The surface this nanobody covers is a stretch of short helices and connecting loops, where leucines lie among charged and polar side chains and exposed backbone. It belongs to a 5'-3' exonuclease domain-containing protein from Pentapetalae, and the sequence may represent just one domain.

Target: MQIVKVPAQEADDVVATLVEQVVEKGYRAVIASPDKDFKQLISEDVQLVMPLPDLKRWSFYTLDHYITQYKCDPLSDLSLRCIVGDEADGVPGIQHLVPGFGMKTALKLLKKHGSLENMLNAAATRTVGKPYVQDALTKHASHFRRNYELLSLRR

Starting nanobody (VHH): QVQLVESGGALVQPGGSLRLSCAASGFTYSRSAYRWYRQAPGKEREWVAGIFSYGSLTSYEDSVEGRFTISRDDARNTVYLQMNSLKPEDTAVYYCTKEQYSLSRGRYEFYWGQGTQVTVSS

Co-folded model of the target and the binder:
Amino acid sequence: MQIVKVPAQEADDVVATLVEQVVEKGYRAVIASPDKDFKQLISEDVQLVMPLPDLKRWSFYTLDHYITQYKCDPLSDLSLRCIVGDEADGVPGIQHLVPGFGMKTALKLLKKHGSLENMLNAAATRTVGKPYVQDALTKHASHFRRNYELLSLRR
Amino acid sequence: QVQLVESGGALVQPGGSLRLSCAASGFTYSRSAYRWYRQAPGKEREWVAGIFSYGSLTSYEDSVEGRFTISRDDARNTVYLQMNSLKPEDTAVYYCTKEQYSLSRGRYEFYWGQGTQVTVSS
Repeated sequence: MQIVKVPAQEADDVVATLVEQVVEKGYRAVIASPDKDFKQLISEDVQLVMPLPDLKRWSFYTLDHYITQYKCDPLSDLSLRCIVGDEADGVPGIQHLVPGFGMKTALKLLKKHGSLENMLNAAATRTVGKPYVQDALTKHASHFRRNYELLSLRR
Repeated sequence: QVQLVESGGALVQPGGSLRLSCAASGFTYSRSAYRWYRQAPGKEREWVAGIFSYGSLTSYEDSVEGRFTISRDDARNTVYLQMNSLKPEDTAVYYCTKEQYSLSRGRYEFYWGQGTQVTVSS
């Protein structure tokens, strides 16, 4: 097994491109970064190591770890954080506006719709859940989209 | 450009079986999640089954669990829906979807096929 480390200072799209290139060549990648956006890159060949606040310990995320913890596809991680919030980044979850719309509801919806944008578009044209969920996705669409902008650091 | 083409829809008797195929082309990224949706006449489009972007983890709508099986063949860029014990209420246009993350655009992209008609009647 060959391992390549990717520096945490690079822009997200550069890191993602480098990881893809090295995995295509038959290497495995370990990303060492505090940036949660890299969770979307977790795969059978890509792992993430995040420093804890004391900088003496590290959280280790393999594909099995992620699936066990969240019961969802790593591909959906950004959308999950947009919905339930991200306390470390100061991003409020929908549960502050719609009590009862928490992690279980978010995971159920993401299993069906995959991403926040697909979920919001579906809710605008058809019924996708119980009345309180439907109402949240239509009335508070701007809340979810604002969180997406805040958590998406692409450029 | 990513394109999805469904095939395998047919008229079958109740209790019969069909296998739908969804061939993907034009994509440059192998990490994708796939889902099947269906839409019956006069009804809203509904999710049927999904398969995660990695591994073999699958999920199903309650009404089809145990009867339908989603699978993927990454070498052929094809996703399947094996439908057994078909019922008249399974009559619908079935759509395949592919979800991927565009590294260059920093966003999720969804692609839909044109649909394939499944009719279950005696």

Residues are numbered sequentially along each chain, without an antibody scheme. The structures and all effects on binding are a prediction model's presumably sensible guesses, and none has been measured. Each design is compared with the baseline, the best design up to that point.

What happens if CDR1 takes two aromatic substitutions, R31Y and R35W? The binder's R31 rests against target L41, while R35 hydrogen-bonds to the target backbone at K111 and K112.

Prediction: This design is expected to be a much weaker binder, and it cannot be placed reliably on the target. Tryptophan may be unable to reproduce arginine's bonds to backbone carbonyls, though either substitution could be responsible.

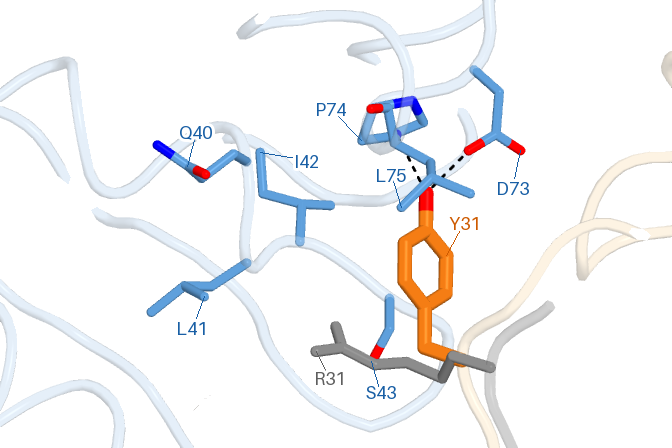
R31Y is shown near target L41, S43 and L75, with the old side chain gray, the new one orange and target residues blue. Only one of the repeated predictions is pictured each time, with dashes for its possible hydrogen bonds; the description keeps to bonds found in a majority of the models.

What about a polar residue there, R35Q, together with S59D in CDR2? R35 reaches the target backbone, whereas S59 only grazes target K111.

Prediction: A far weaker binder is expected, with no dependable pose. Glutamine can donate hydrogen bonds, but it is shorter than arginine and uncharged, which may matter at the carbonyl-rich end of a helix. The aspartate's share is unknown.

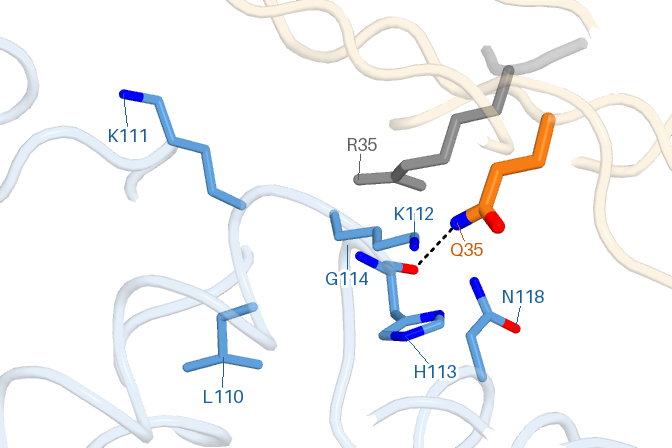
R35Q appears beside target residues L110 to G114.

How does the nanobody respond to S53R in CDR2 and F110Q in CDR3? S53 hydrogen-bonds to target D73 through both backbone and side chain, and F110 lies against target S115 and N118.

Prediction: It is expected to be a much weaker binder, and its position is uncertain. Arginine complements aspartate in charge, but it probably overshoots a partner that serine already reaches. Glutamine also gives up a hydrophobic surface.

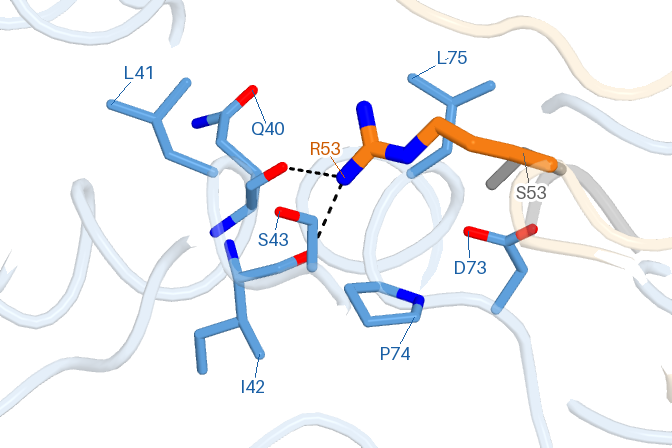
S53R is drawn with target D73, P74 and L75.

Suppose the substitutions are S53K and S59D: what follows? One serine bonds to target D73, and the other brushes target K111.

Prediction: Again the design is expected to be a far weaker binder, without a trustworthy pose. Lysine, like arginine, may be too long for the close fit at D73, although S59D could also contribute.

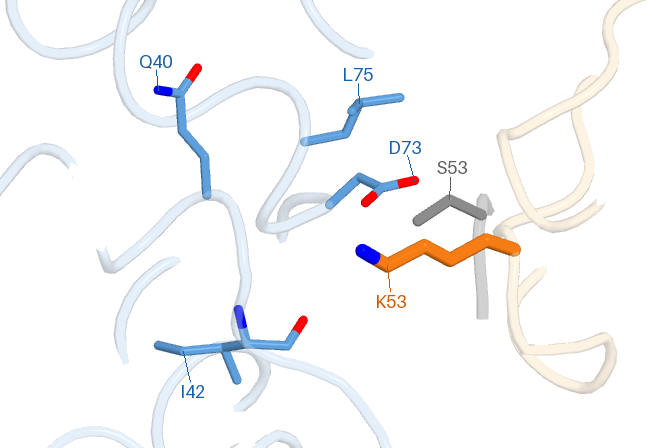
S53K is shown among target Q40, I42, D73 and L75.

What do G55S and S59K do in CDR2? G55 makes only glancing contact with target E44, as S59 does with target K111.

Prediction: They are expected to yield a much weaker binder that has no settled placement. Such light contacts do not explain the result. Glycine may permit a turn that serine strains, or the new lysine may repel target K111.

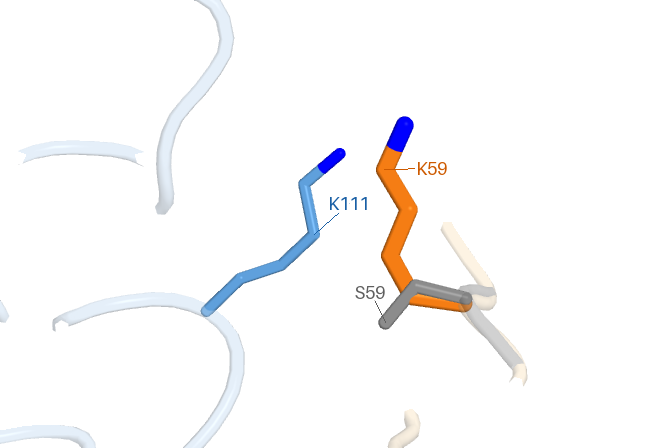
S59K appears next to target K111.

Where does R35Y lead when paired with G106F in CDR3? R35 bonds to the backbone of target K111 and K112, while G106 skims target Y148, S152 and R154.

Prediction: The expectation is a far weaker binder, with no reliable contacts to inspect. Loss of the arginine is common to several unfavorable designs, making it the likelier cause, though it is not tested alone.

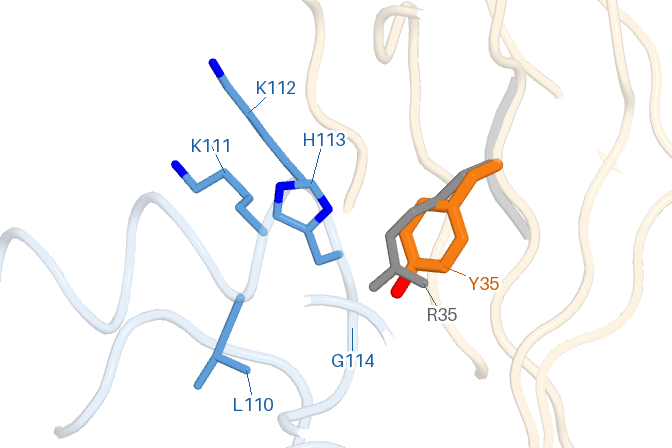
R35Y is drawn with target L110, K111 and K112.

What if CDR3 takes two arginines, G106R and Y108R? G106 hardly meets the target, but Y108 hydrogen-bonds to target Q40 and the L75 backbone, and nestles against L75, L78 and S115.

Prediction: This is expected to be a weaker binder, and its pose is unresolved. A charged group plausibly suits the leucines poorly, and R106 may be repelled by target R154.

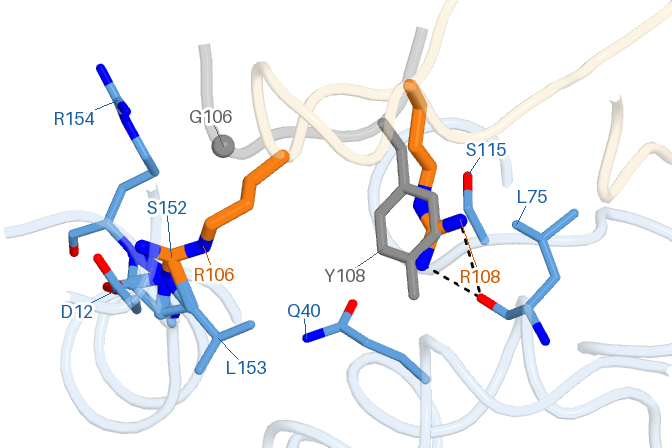
Y108R and G106R are shown with target Q40, L75, S115 and R154.

How do G106F and F110L fare together? The glycine sits lightly by target Y148, S152 and R154, and the phenylalanine covers target S115 and N118.

Prediction: The design is expected to be a stronger binder, and both substitutions enter the baseline. F106 lies against target D12, D13, L153 and R154, while L110 keeps the contact with N118. Elsewhere, binder W47 meets target K111, and binder E99 trades contact with target L75 for a hydrogen bond to S115. The ring may help by burying more surface, but the credit cannot be divided between the substitutions.

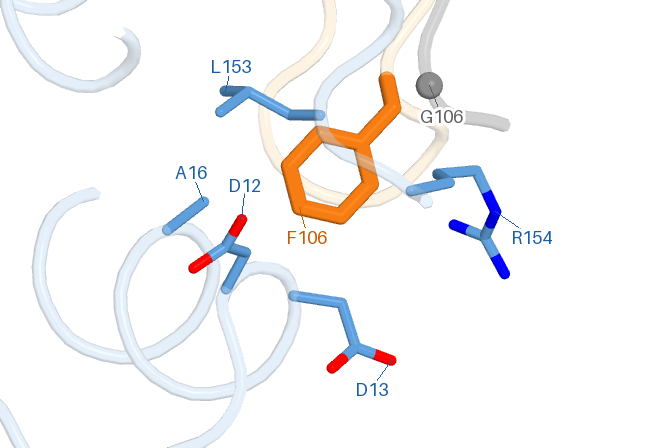
G106F appears with target D12, D13, L153 and R154.

On this baseline, what comes of S53N and Y108W? S53 bonds to target D73 and touches L75. Y108 bonds to the target's L75 backbone and contacts L75, S115 and Y148.

Prediction: A much weaker binder is expected, and no convincing pose emerges. Both substitutions enlarge a side chain and remove its hydroxyl, so crowding or lost hydrogen bonding around target L75 may be responsible.

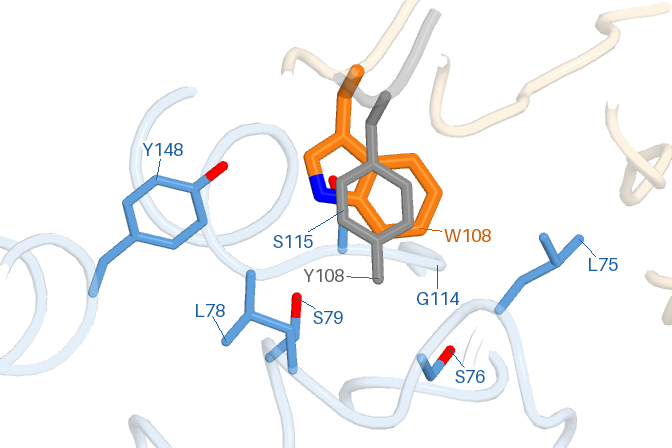
Y108W is drawn among target L75, L78, S115 and Y148.

What is the effect of R35T with L103N in CDR3? R35 now bonds to the target backbone from L110 to K112, and L103 sits against target A16, E20 and L41.

Prediction: The result is expected to be a far weaker binder, with its placement in doubt. Threonine probably falls short of the backbone, and asparagine brings a polar amide to a partly hydrophobic patch. Either could be costly.

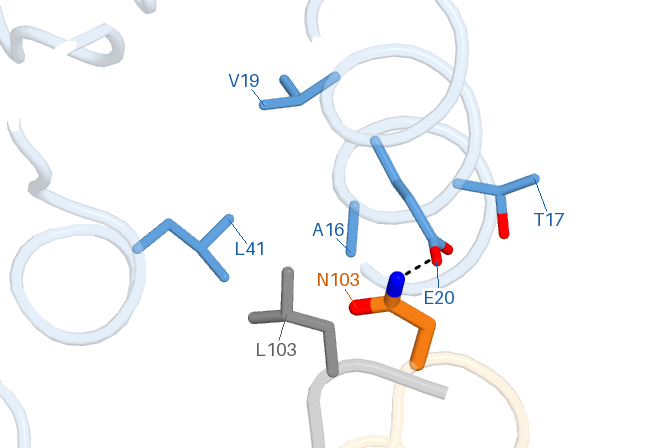
L103N is shown beside target A16, E20 and L41.

What if the aromatic ring moves along CDR3, through L103Y and F106G? L103 contacts target A16, E20 and L41, while F106 covers target D12, D13, L153 and R154.

Prediction: A stronger binder is expected, and this becomes the baseline, with glycine back at 106 and F110L retained. Y103 contacts target D12, D13, A16, D37 and L41, hydrogen-bonds to the D37 backbone, and uses its own backbone to bond to R155. The backbone of G106 bonds to target Y148. Binder S104 also meets target D13, and Y108 bonds to the target's S79 backbone. Tyrosine seems to take over part of the surface F106 covered, while glycine may let the loop settle closer.

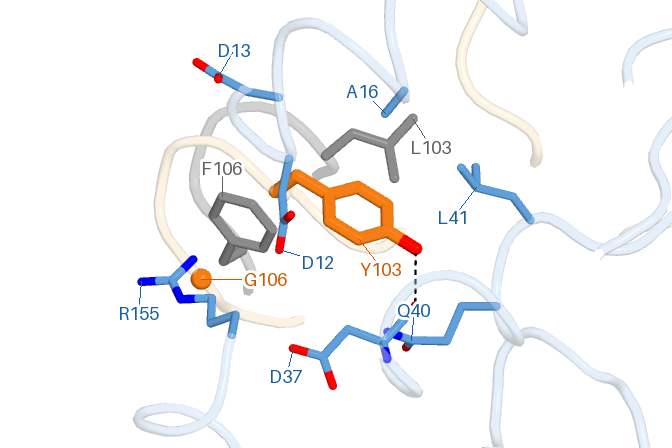
L103Y and F106G appear with target D12, D13, A16, D37, L41 and R155.

What do E99N and S104Y bring to CDR3? E99 touches target G114 and hydrogen-bonds to S115, and S104 rests on target D13.

Prediction: This design is expected to be a much weaker binder, lacking a credible pose. Asparagine may be too short to reach the target loop, or tyrosine too bulky for the serine's place.

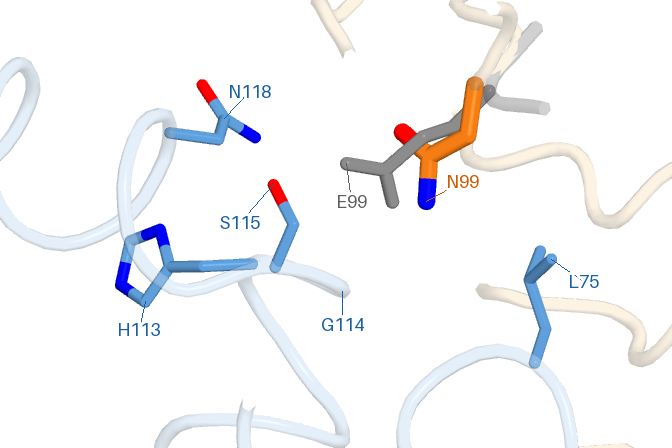
E99N is drawn near target L75, G114 and S115.

And how about E99Q, with Y29N in CDR1? E99 engages target G114 and S115, while Y29 leans on target E20.

Prediction: It is expected to be about as strong a binder as the baseline, which stays unchanged. Q99 keeps the glutamate's contacts, suggesting that the negative charge is dispensable. N29 touches and hydrogen-bonds to target E24, and binder Y108 shifts its packing from target L75 to S79. These exchanges may roughly cancel.

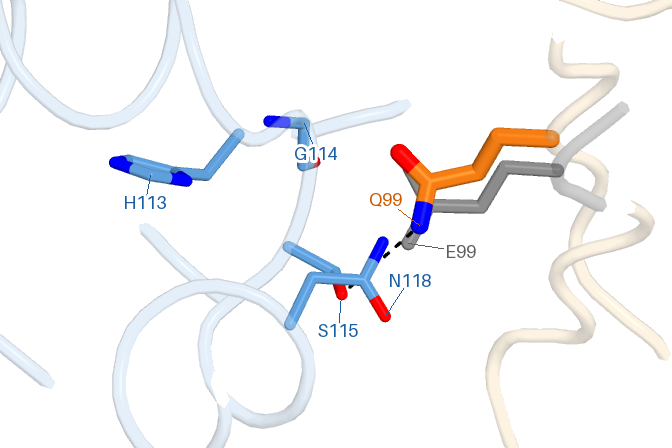
E99Q is shown with target H113, G114, S115 and N118.

What happens with smaller hydrophobic residues, Y29L and L110A? Binder Y29 contacts target E20, and binder L110 contacts target N118.

Prediction: The pair is expected to make a far weaker binder, whose position cannot be pinned down. Alanine may leave a gap at N118, and leucine offers nearby target glutamates no side-chain hydrogen bond, as tyrosine and asparagine can.

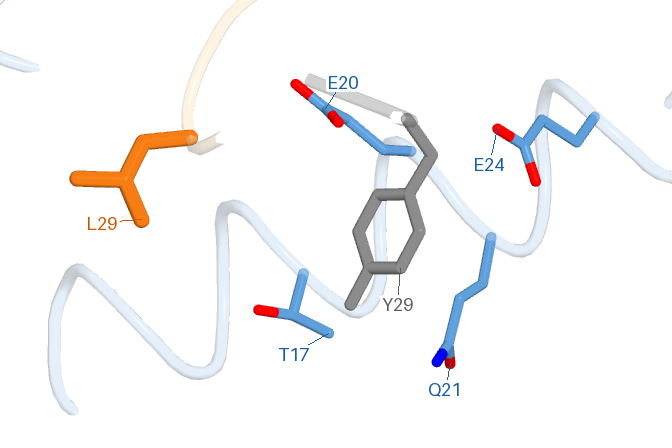
Y29L appears beside target T17, E20, Q21 and E24.

How does E99Q fare alongside Y108T? E99 meets target G114 and S115. Y108 bonds to target Q40 and the backbone of L75 and S79, and lies against L75, L78, S115 and Y148.

Prediction: The design is expected to be a stronger binder, and both substitutions are carried forward. The pose shifts. T108 keeps the bonds to target Q40 and the L75 backbone and still touches L75. Q99 contacts target L75 and G114 and bonds to S76 and the G114 backbone. Binder Y101 moves from target L78 to L41, contacts from CDR2 to target C72 and K111 are lost, and framework R45 comes against the like-charged target R126. A hydroxyl on a smaller side chain may let the loop reseat while preserving its bonding, though neither substitution is isolated.

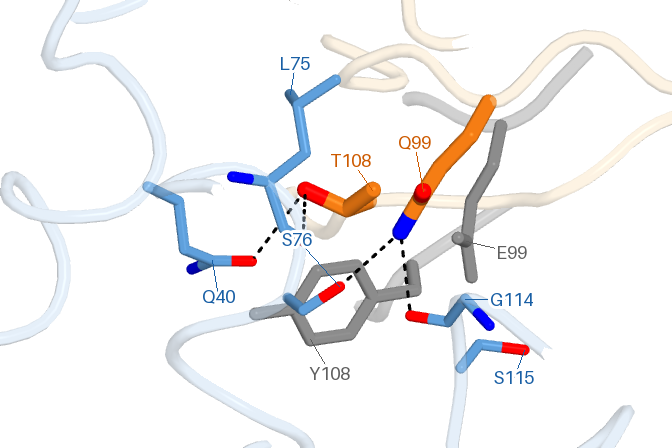
Y108T and E99Q are drawn with target Q40, L75, S76, G114 and S115.

What results from R31Y with S59E? R31 now bonds to the target backbone at Q40 and I42 and touches L41, S43 and L75, while S59 is barely within reach of target K111.

Prediction: A binder of similar strength is expected, so the baseline stands. Y31 contacts target V23, S43 and D45 and hydrogen-bonds to D45, while E59 forms a salt bridge with target K111. Binder Y29 gains contact with target L41 and S30 bonds to target E20, but binder F52 and Y103 lose their packing against D73 and E20, respectively. The gains apparently offset these losses and that of the arginine's bonds.

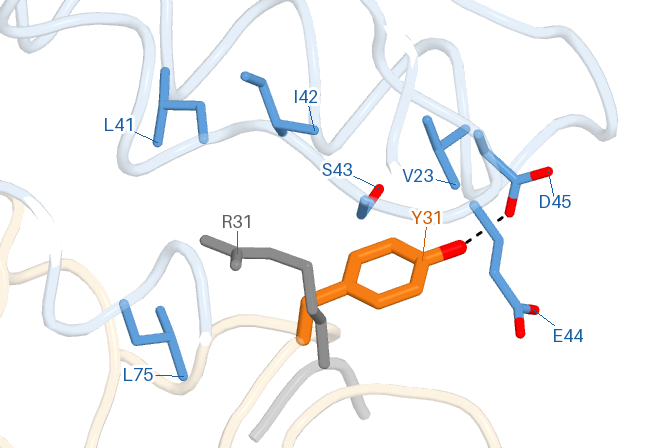
R31Y is shown among target V23, L41, S43 and D45.

The best design overall carries E99Q, L103Y, Y108T and F110L. It is expected to be a much stronger binder than the starting nanobody, and its interface is modelled with confidence.

Final nanobody: QVQLVESGGALVQPGGSLRLSCAASGFTYSRSAYRWYRQAPGKEREWVAGIFSYGSLTSYEDSVEGRFTISRDDARNTVYLQMNSLKPEDTAVYYCTKQQYSYSRGRTELYWGQGTQVTVSS

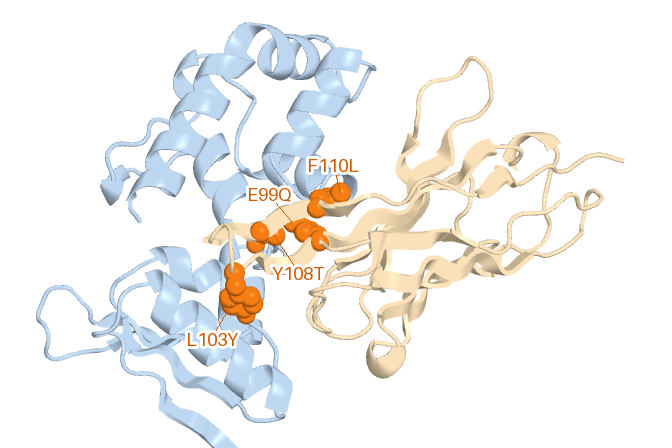
The whole complex shows the target in pale blue, the binder in pale orange and the side chains that differ from the start as orange spheres.

What, then, does this target want from a binder? The predictions favor hydrogen bonds to its exposed backbone, supported by packing around target L41 and L75. Binder R35 and framework Y37 hold the target backbone from L110 to K112, and a small serine at 53 holds target D73, flanked by the binder's aromatic F52 and Y54. In CDR3, the favored combination is glutamine at 99 to reach target S76 and G114, tyrosine at 103 over target A16, E20 and L41, a compact hydroxyl at 108 for target Q40 and L75, and leucine at 110 against target N118.

The predictions disfavor designs that replace R35, enlarge S53, put arginine or tryptophan at 108, shorten 99, or strip hydrophobic bulk from 103 or 110. Because the substitutions come in pairs, each of these preferences remains an inference.